# Minibinder mutations against an ASCH domain-containing protein

The target was an ASCH domain-containing protein from Enterobacterales.

Target sequence: MDSEIALFWLKIVQQHPELEGRIYHAEHFGTPGDLAQQLSELIVSGEKYATCGALDEYWHEGMTIPTAGYLTIVLDGHEKPVAAIETTQISLRRFRDVDAIFAAAEGEGDKSLAYWRQAHQAFFETSQLAIGKTFSEDMWLVCEHFRVLGVAETTTAPI

Starting binder sequence: NIIEEMKEILRIMRKITIAILEVLSGKDDDSDYPIMVSLVILLGSLQQALEFLEGKNVRQESPRF

Predicted starting complex, target first:
Amino acid sequence: MDSEIALFWLKIVQQHPELEGRIYHAEHFGTPGDLAQQLSELIVSGEKYATCGALDEYWHEGMTIPTAGYLTIVLDGHEKPVAAIETTQISLRRFRDVDAIFAAAEGEGDKSLAYWRQAHQAFFETSQLAIGKTFSEDMWLVCEHFRVLGVAETTTAPI
Amino acid sequence: NIIEEMKEILRIMRKITIAILEVLSGKDDDSDYPIMVSLVILLGSLQQALEFLEGKNVRQESPRF
Repeated sequence: MDSEIALFWLKIVQQHPELEGRIYHAEHFGTPGDLAQQLSELIVSGEKYATCGALDEYWHEGMTIPTAGYLTIVLDGHEKPVAAIETTQISLRRFRDVDAIFAAAEGEGDKSLAYWRQAHQAFFETSQLAIGKTFSEDMWLVCEHFRVLGVAETTTAPI
Repeated sequence: NIIEEMKEILRIMRKITIAILEVLSGKDDDSDYPIMVSLVILLGSLQQALEFLEGKNVRQESPRF
């Protein structure tokens, strides 16, 4: 599994030689399984080019906050590498301040703000509890835009 | 040695930056937003410098949706 990720990264570096020696972070988006699969497919298709996470979850777990230049190998619902992405810019927004433009850039569901709010509140309710907190409309989000550096061959569902 | 001293200084800077962000993120008003953005960017840069000096790729759970 880790060797498959390393082999995928080598292919990315072949296409982007300037990345030689750079550190990547192999991660799934969302929760393991079906959500991670769905989000990975949206990234591969280009429909999802933004993401967010809770600011206090990053430092509570000792995770690296993604800023411009942060490199991610996106894992699907089976922990297989399907895309490499680079964070291009970040902003901070309270949950209540996310707008329809950003929600559409996250590309989920019907791309509406209403869908975004429902899905993300459900997600953050669980993730905030895991660090001993409760969901709040006032929580700070690290919001990112990113670009796709490359995708794995045949990563989309056969439909 | 010099590399280990650099890493230790960067770790201290990271801890201080997080401590400031914890205070600012807990405030009820948004008057310090520009400072918060600057400190998040600084934190990311400190983390990337440390990762480069440590030379390890990371596999982690992510808080990203």

All structures and binding effects described here were computed, and none was measured.

## The two helices and the loop between them

In the first candidate, changing leucine 21 to asparagine and glutamate 22 to isoleucine made predicted binding weaker. Both original residues, in the binder's first helix, lay against the target's Trp59. Asn21 kept that contact and added a hydrogen bond to the target's Trp140, while Ile22 made no lasting contact. The binder's Lys27 also lost its backbone hydrogen bond to the target's Arg94. Neither mutation could be blamed alone, and the starting binder remained the best design so far.

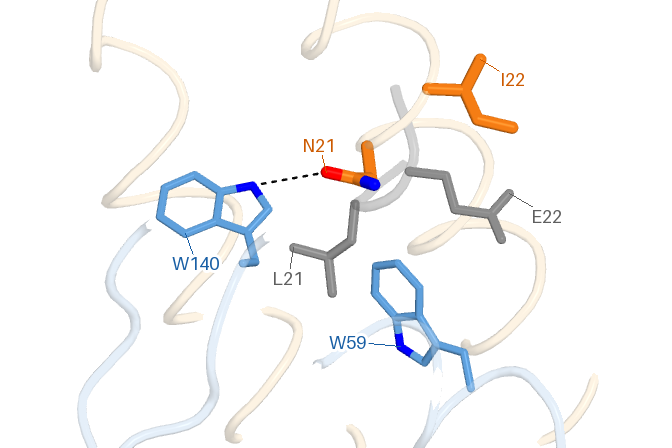
Leucine 21 to asparagine and glutamate 22 to isoleucine near the target's Trp59 and Trp140, with the old binder laid onto the new pose, old side chains gray, new ones orange and target residues blue. Dashes in these pictures mark polar contacts in a single prediction; the text goes by what most predictions agree on, which may be fewer bonds.

What aspartate 30 to isoleucine produced in the model was weaker binding. From the loop between the helices, Asp30 had formed a salt bridge with the target's Arg94 and rested on Trp140, whereas Ile30 only grazed them. The salt bridge was probably worth more than any relief from removing a negative charge near the target's Asp97.

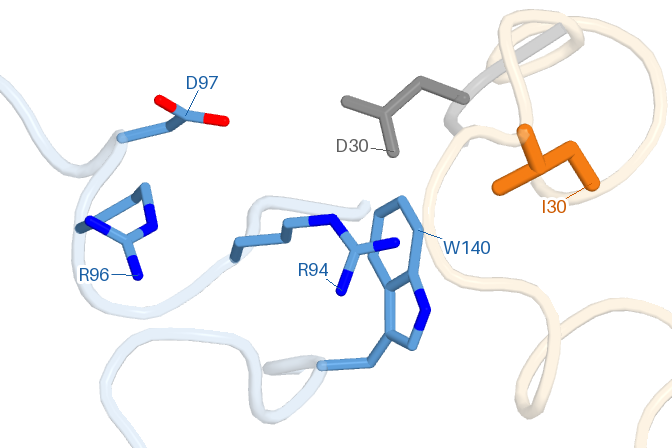
Aspartate 30 to isoleucine, with the target's Arg94, Arg96, Asp97 and Trp140.

With isoleucine 18 changed to methionine, the binder was predicted to bind the target no differently. Both hydrophobic side chains reached from the first helix to the target's Trp59, suggesting that this ring accepted a branched or an unbranched partner. Ile18 was kept.

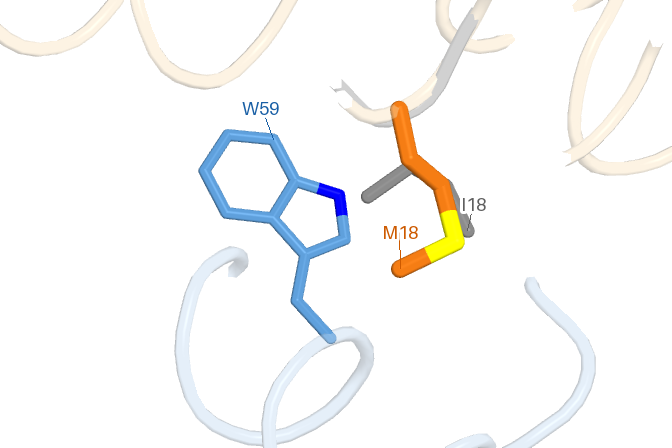
Isoleucine 18 to methionine, with the target's Trp59.

The next candidate combined aspartate 29 to proline with glutamate 51 to aspartate, and computed binding worsened. Pro29 made closer contact with the target's Arg94, but nearby the binder's Lys27 lost its hydrogen bond to that residue and Asp30 left the target's Trp140. In the second helix, the shorter Asp51 still hydrogen bonded to the target's His25 and Thr64 but no longer nestled against the threonine. Either a stiffened loop or the shorter reach could have been responsible, and both mutations were dropped.

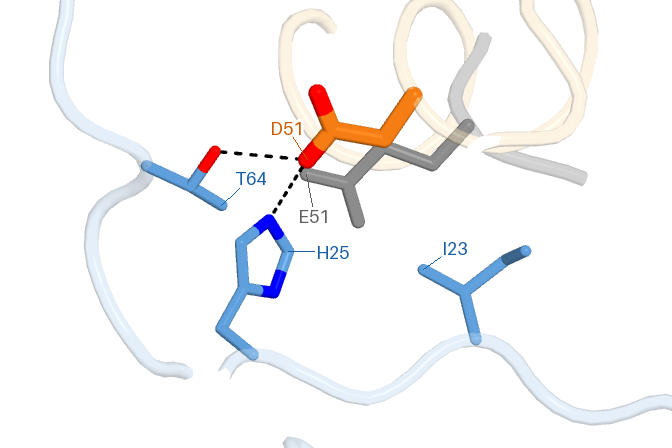
Glutamate 51 to aspartate, with the target's Ile23, His25 and Thr64.

## The strand, the tail and the loop near the target's Arg94

Changing arginine 59 to lysine made predicted binding no different. Arg59, in the binder's short strand, formed salt bridges with the target's Asp2 and Glu79 and touched Ile5 and Ala26. Lysine retained only the Glu79 and Ala26 contacts, so a positive charge near Glu79 may have been enough. Arginine stayed.

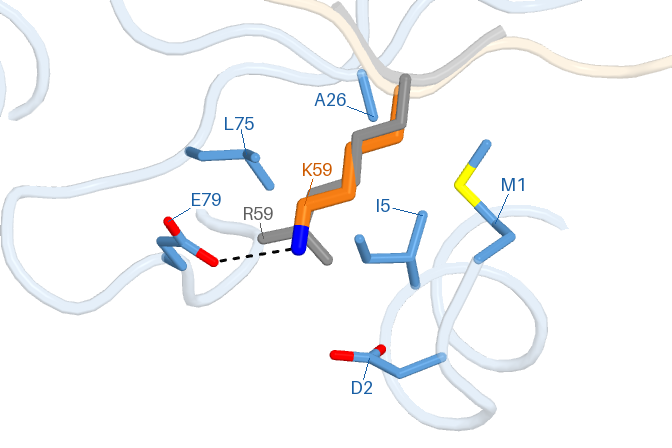
Arginine 59 to lysine, with the target's Asp2, Ile5, Ala26 and Glu79.

What valine 58 to methionine produced was essentially unaltered binding in the model, and valine was retained. Either residue leaned on the target's His25 and paired with Tyr24 and Ala26 through backbone hydrogen bonds. Such pairing uses no side-chain atoms, which may explain the tolerance.

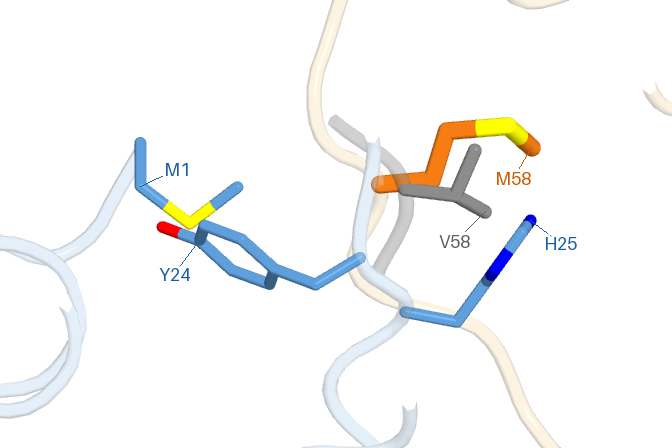
Valine 58 to methionine, with the target's Met1, Tyr24 and His25.

A candidate carrying tyrosine 33 to histidine and phenylalanine 65 to arginine was expected to bind the target about as well as before. His33, in the second helix, kept the hydrogen bond to the backbone of the target's Leu92 and the contact with Trp140, but lost its packing against the leucine. At the binder's C-terminus, Phe65 had occupied a pocket lined by the target's Leu35, Leu39, Glu108, Ala119, His120 and Phe123. Arginine gave up Leu39 but formed a salt bridge with Glu108. A gain and a loss may have cancelled, and the pair was not adopted.

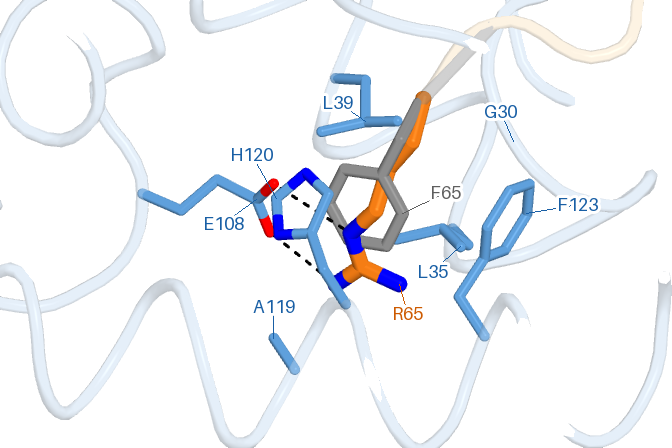
Phenylalanine 65 to arginine, with the target's Leu35, Leu39, Glu108, His120 and Phe123.

When aspartate 28 was changed to glutamate, predicted binding held. This loop position went from brushing the target's Arg94 to making a backbone hydrogen bond with it. The charge was unchanged and the new bond brought no evident benefit, so the starting binder was still the best design so far.

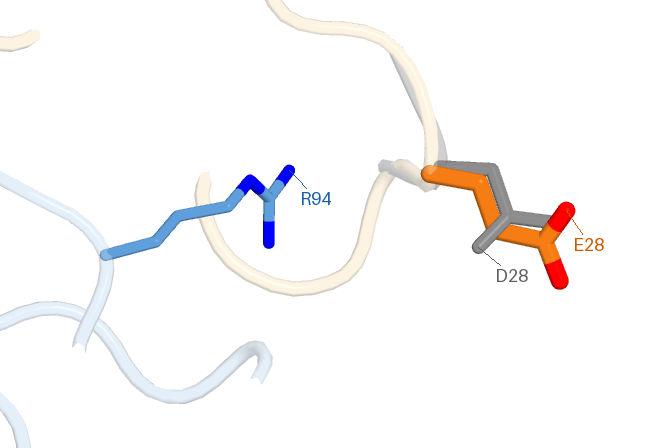
Aspartate 28 to glutamate, with the target's Arg94.

Glutamate 61 to lysine, together with phenylalanine 65 to arginine, made predicted binding stronger. Glu61 had only skimmed the target's His28 and Met63, whereas Lys61 settled against Met63. Arg65 again paired with the target's Glu108 and preserved the backbone hydrogen bonds to Lys48, Thr51 and Cys52. Added positive charge plausibly suited this acidic target, although neither mutation was tested alone. The binder's Asn57 and Val58 lost their bonds to the target's Tyr24, but this candidate became the best design so far, and both mutations were carried forward.

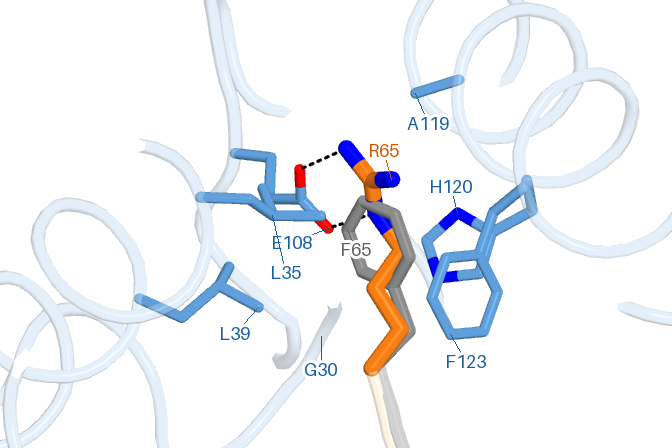
Phenylalanine 65 to arginine, with the target's Gly30, Leu35, Glu108, Ala119, His120 and Phe123.

## Around the target's Glu79, Glu27 and Trp59

What leucine 21 to methionine and arginine 59 to tyrosine produced was much weaker modelled binding. Met21 touched the target's Trp59 as leucine had. Tyr59 lay against the target's Met1, Ala26 and Leu75 and hydrogen bonded to Glu79, but the salt bridges to Asp2 and Glu79 were gone. Since lysine had been tolerated there, the lost charge was a reasonable suspect. However, the binder's Asp30 and Met36 also left the target's Trp140, so the cause stayed uncertain. The pair was discarded.

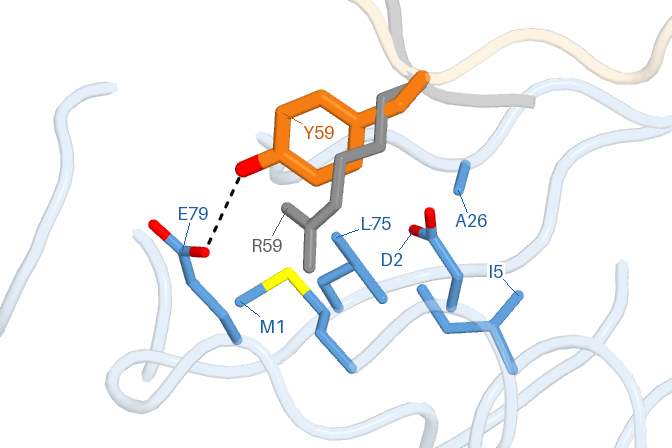
Arginine 59 to tyrosine, with the target's Met1, Asp2, Ala26, Leu75 and Glu79.

Changing proline 63 to valine left the binder predicted to bind the target worse. Valine kept this tail position's contacts with the target's Tyr58 and Met63 and added Glu57, but the neighboring Ser62 lost its hydrogen bond to the target's Glu27. Proline's ring restricts the backbone and may have held the tail in a favorable shape.

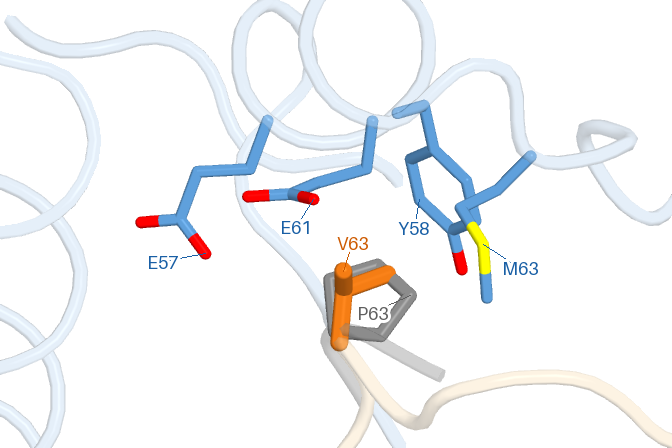
Proline 63 to valine, with the target's Glu57, Tyr58, Glu61 and Met63.

With serine 62 changed to tyrosine, computed binding worsened. The small serine had sat against the target's Glu27 and hydrogen bonded to it. Tyrosine contacted the target's Met63 instead, probably because its hydroxyl extended too far from the backbone to take over the serine's role.

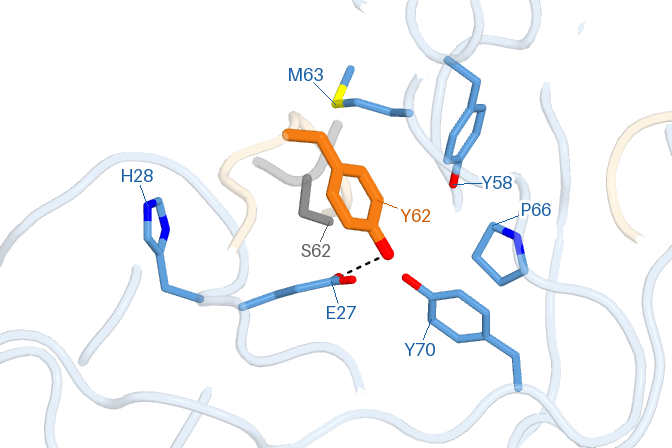
Serine 62 to tyrosine, with the target's Glu27, Tyr58 and Met63.

Serine 25 to leucine and glutamine 48 to tryptophan together made predicted binding far weaker. In the first helix, Leu25 turned glancing contacts into packing against the target's Leu55, Trp59 and Trp140. In the second, Trp48 traded a hydrogen bond to the target's Thr67 for contact with Ile23. The binder's Glu22 and Gln47 also lost hydrogen bonds, to the target's Trp59 and the backbone of Met63 respectively. The added bulk may have shifted the helices, though the two mutations' effects could not be separated. Neither was kept.

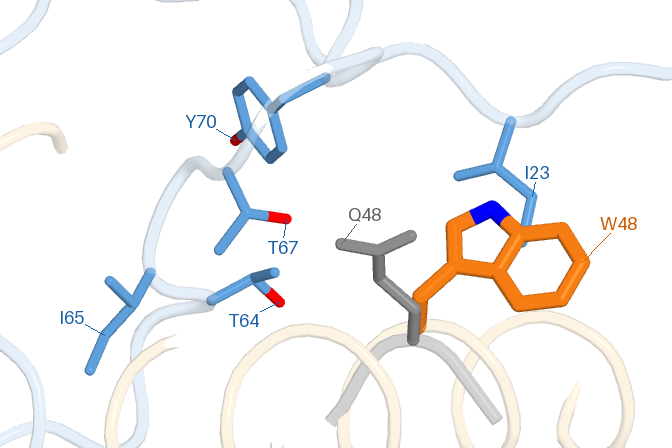
Glutamine 48 to tryptophan, with the target's Ile23, Thr64, Ile65, Thr67 and Tyr70.

What serine 62 to glutamate produced, according to the prediction, was weaker binding. Glu62 stayed against the target's Glu27 but replaced a hydrogen bond with a meeting of like charges. Together with the tyrosine result, this suggested that the site preferred a small, uncharged hydrogen bond donor, and serine remained.

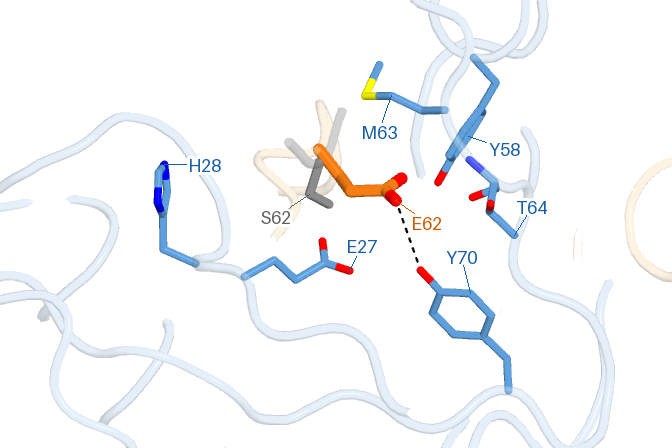
Serine 62 to glutamate, with the target's Glu27, His28 and Tyr70.

## The helical face and the strand's glutamine

After methionine 36 was changed to phenylalanine, the binder was expected to bind the target no differently. From the second helix, both residues covered the target's Leu92 and Trp140, and the ring also reached Leu55. This hydrophobic patch apparently had room for an aromatic group without rewarding it, so methionine was kept.

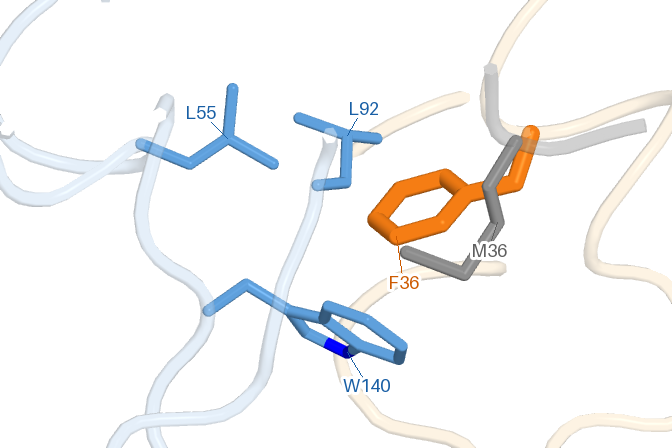
Methionine 36 to phenylalanine, with the target's Leu55, Leu92 and Trp140.

The next candidate paired methionine 36 to tyrosine with glutamine 60 to phenylalanine, and predicted binding worsened sharply. Tyr36 touched the same target residues as Phe36 had. In the strand, Phe60 kept the backbone pairing with the target's Ala26 and gained contact with Met63 and Thr64, but lost glutamine's hydrogen bonds to Glu27 and Tyr70. That loss seemed the likelier cause, although placing a tyrosine hydroxyl in a hydrophobic patch could also have been costly. Both mutations were set aside.

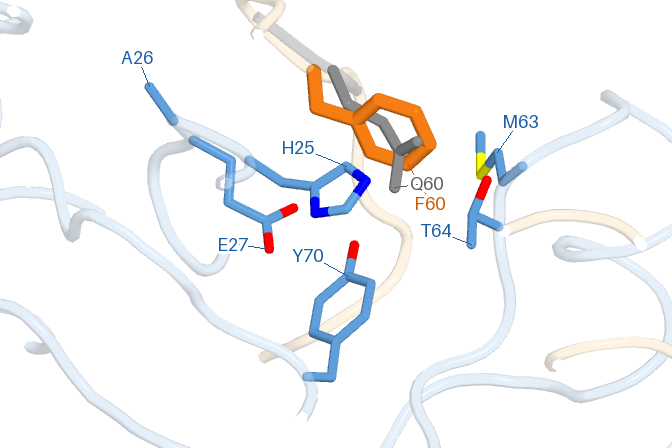
Glutamine 60 to phenylalanine, with the target's His25, Ala26, Glu27, Met63, Thr64 and Tyr70.

Glutamine 47 to lysine with glutamine 60 to tryptophan made modelled binding much weaker. Gln47, in the second helix, had hydrogen bonded to the backbone of the target's Met63 and Ile65, while lysine bonded to that of Gly62 instead. Trp60 still lay against the target's His25 and Glu27 but lacked the hydrogen bonds to Glu27 and Tyr70. Both aromatic replacements at position 60 had thus removed the same bonds, which pointed to the glutamine's importance, though each came with another mutation. The best design so far was unchanged.

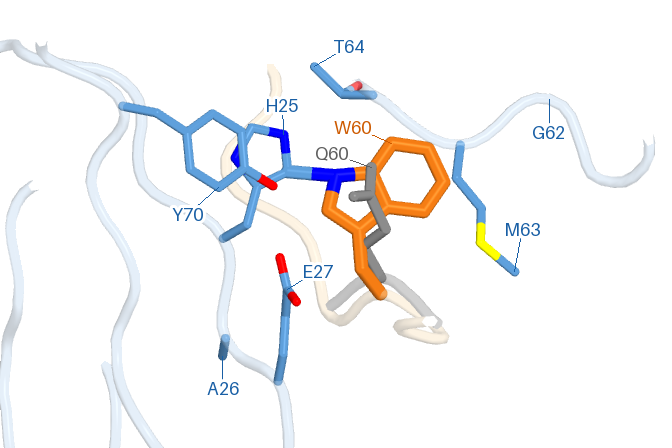
Glutamine 60 to tryptophan, with the target's His25, Ala26, Glu27 and Tyr70.

## The first helix

What arginine 14 to isoleucine produced was tighter predicted binding. Neither residue made lasting contact with the target, so direct contacts did not explain the gain. Elsewhere, the binder's Ile41 met the target's Ile90, and Gln48 gained contact with Thr64 and a hydrogen bond to the backbone of Ile65. An indirect effect on how the helices sat was possible. This candidate became the best design so far.

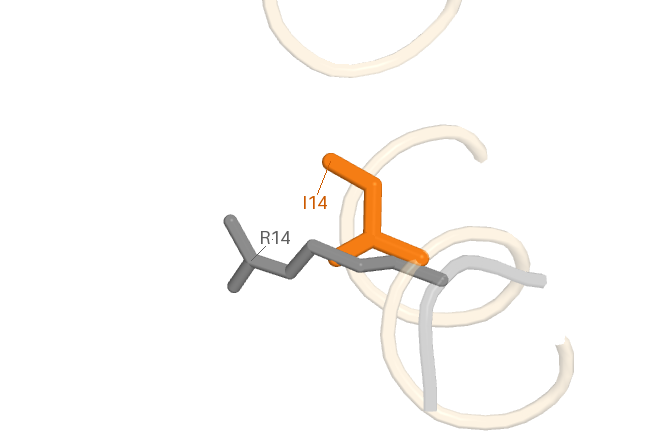
Arginine 14 to isoleucine, with no target residue close enough to be drawn.

With glutamate 22 changed to serine, the binder was predicted to bind the target about equally well. Glu22 had rested on the target's Trp59 and hydrogen bonded to it, while the shorter serine hardly reached it. Those contacts therefore seemed dispensable in this design, though glutamate was retained.

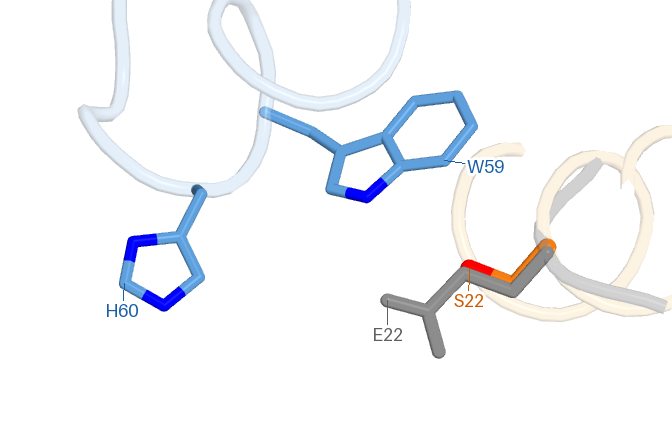
Glutamate 22 to serine, with the target's Trp59 and His60.

## The whole interface

The best design overall carried arginine 14 to isoleucine, glutamate 61 to lysine and phenylalanine 65 to arginine. It was predicted to bind far better than the starting binder, with a confidently modelled interface.

Final binder sequence: NIIEEMKEILRIMIKITIAILEVLSGKDDDSDYPIMVSLVILLGSLQQALEFLEGKNVRQKSPRR

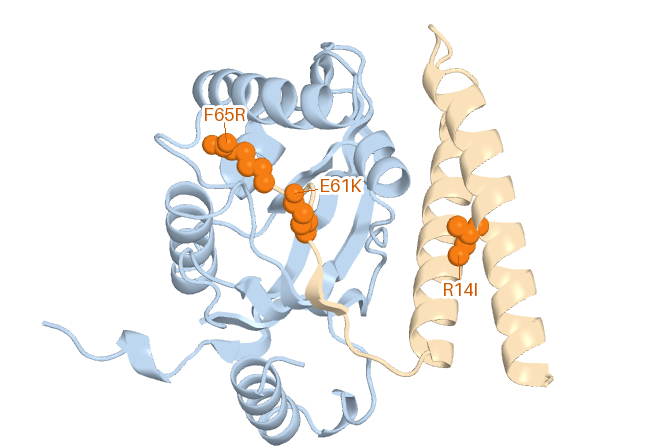
The final complex, with the target pale blue, the binder pale orange and the side chains that differ from the start as orange spheres.

The predictions favored a binder whose strand and tail matched the target's polar groups. This meant a positive residue at binder position 59 near the target's Glu79, probably glutamine at 60 for Glu27 and Tyr70, a small serine at 62 for Glu27, and proline at 63. Lys61 and Arg65 were favored as a pair, with the arginine reaching the target's Glu108. The binder's Arg64, never varied, formed salt bridges with the target's Glu27 and Glu144.

Along the helices, the models placed hydrophobic side chains at binder positions 18 and 21 against the target's Trp59, and at 33, 36, 37 and 40 around Leu92. They favored isoleucine over arginine at 14, away from the interface, and an acidic residue at 30 for the target's Arg94. The binder's polar Gln47, Gln48 and Glu51 supplied hydrogen bonds around the target's Thr64 and Ile65. Positions 18, 22, 28, 36 and 58 each tolerated a substitution.

The predictions argued against removing the charge at binder position 30, placing an acid or a large ring at 62, and replacing Pro63 with valine. Less certainly, because these came in paired mutations, they disfavored aromatic residues at 48, 59 and 60, where extra packing came at the expense of hydrogen bonds or salt bridges.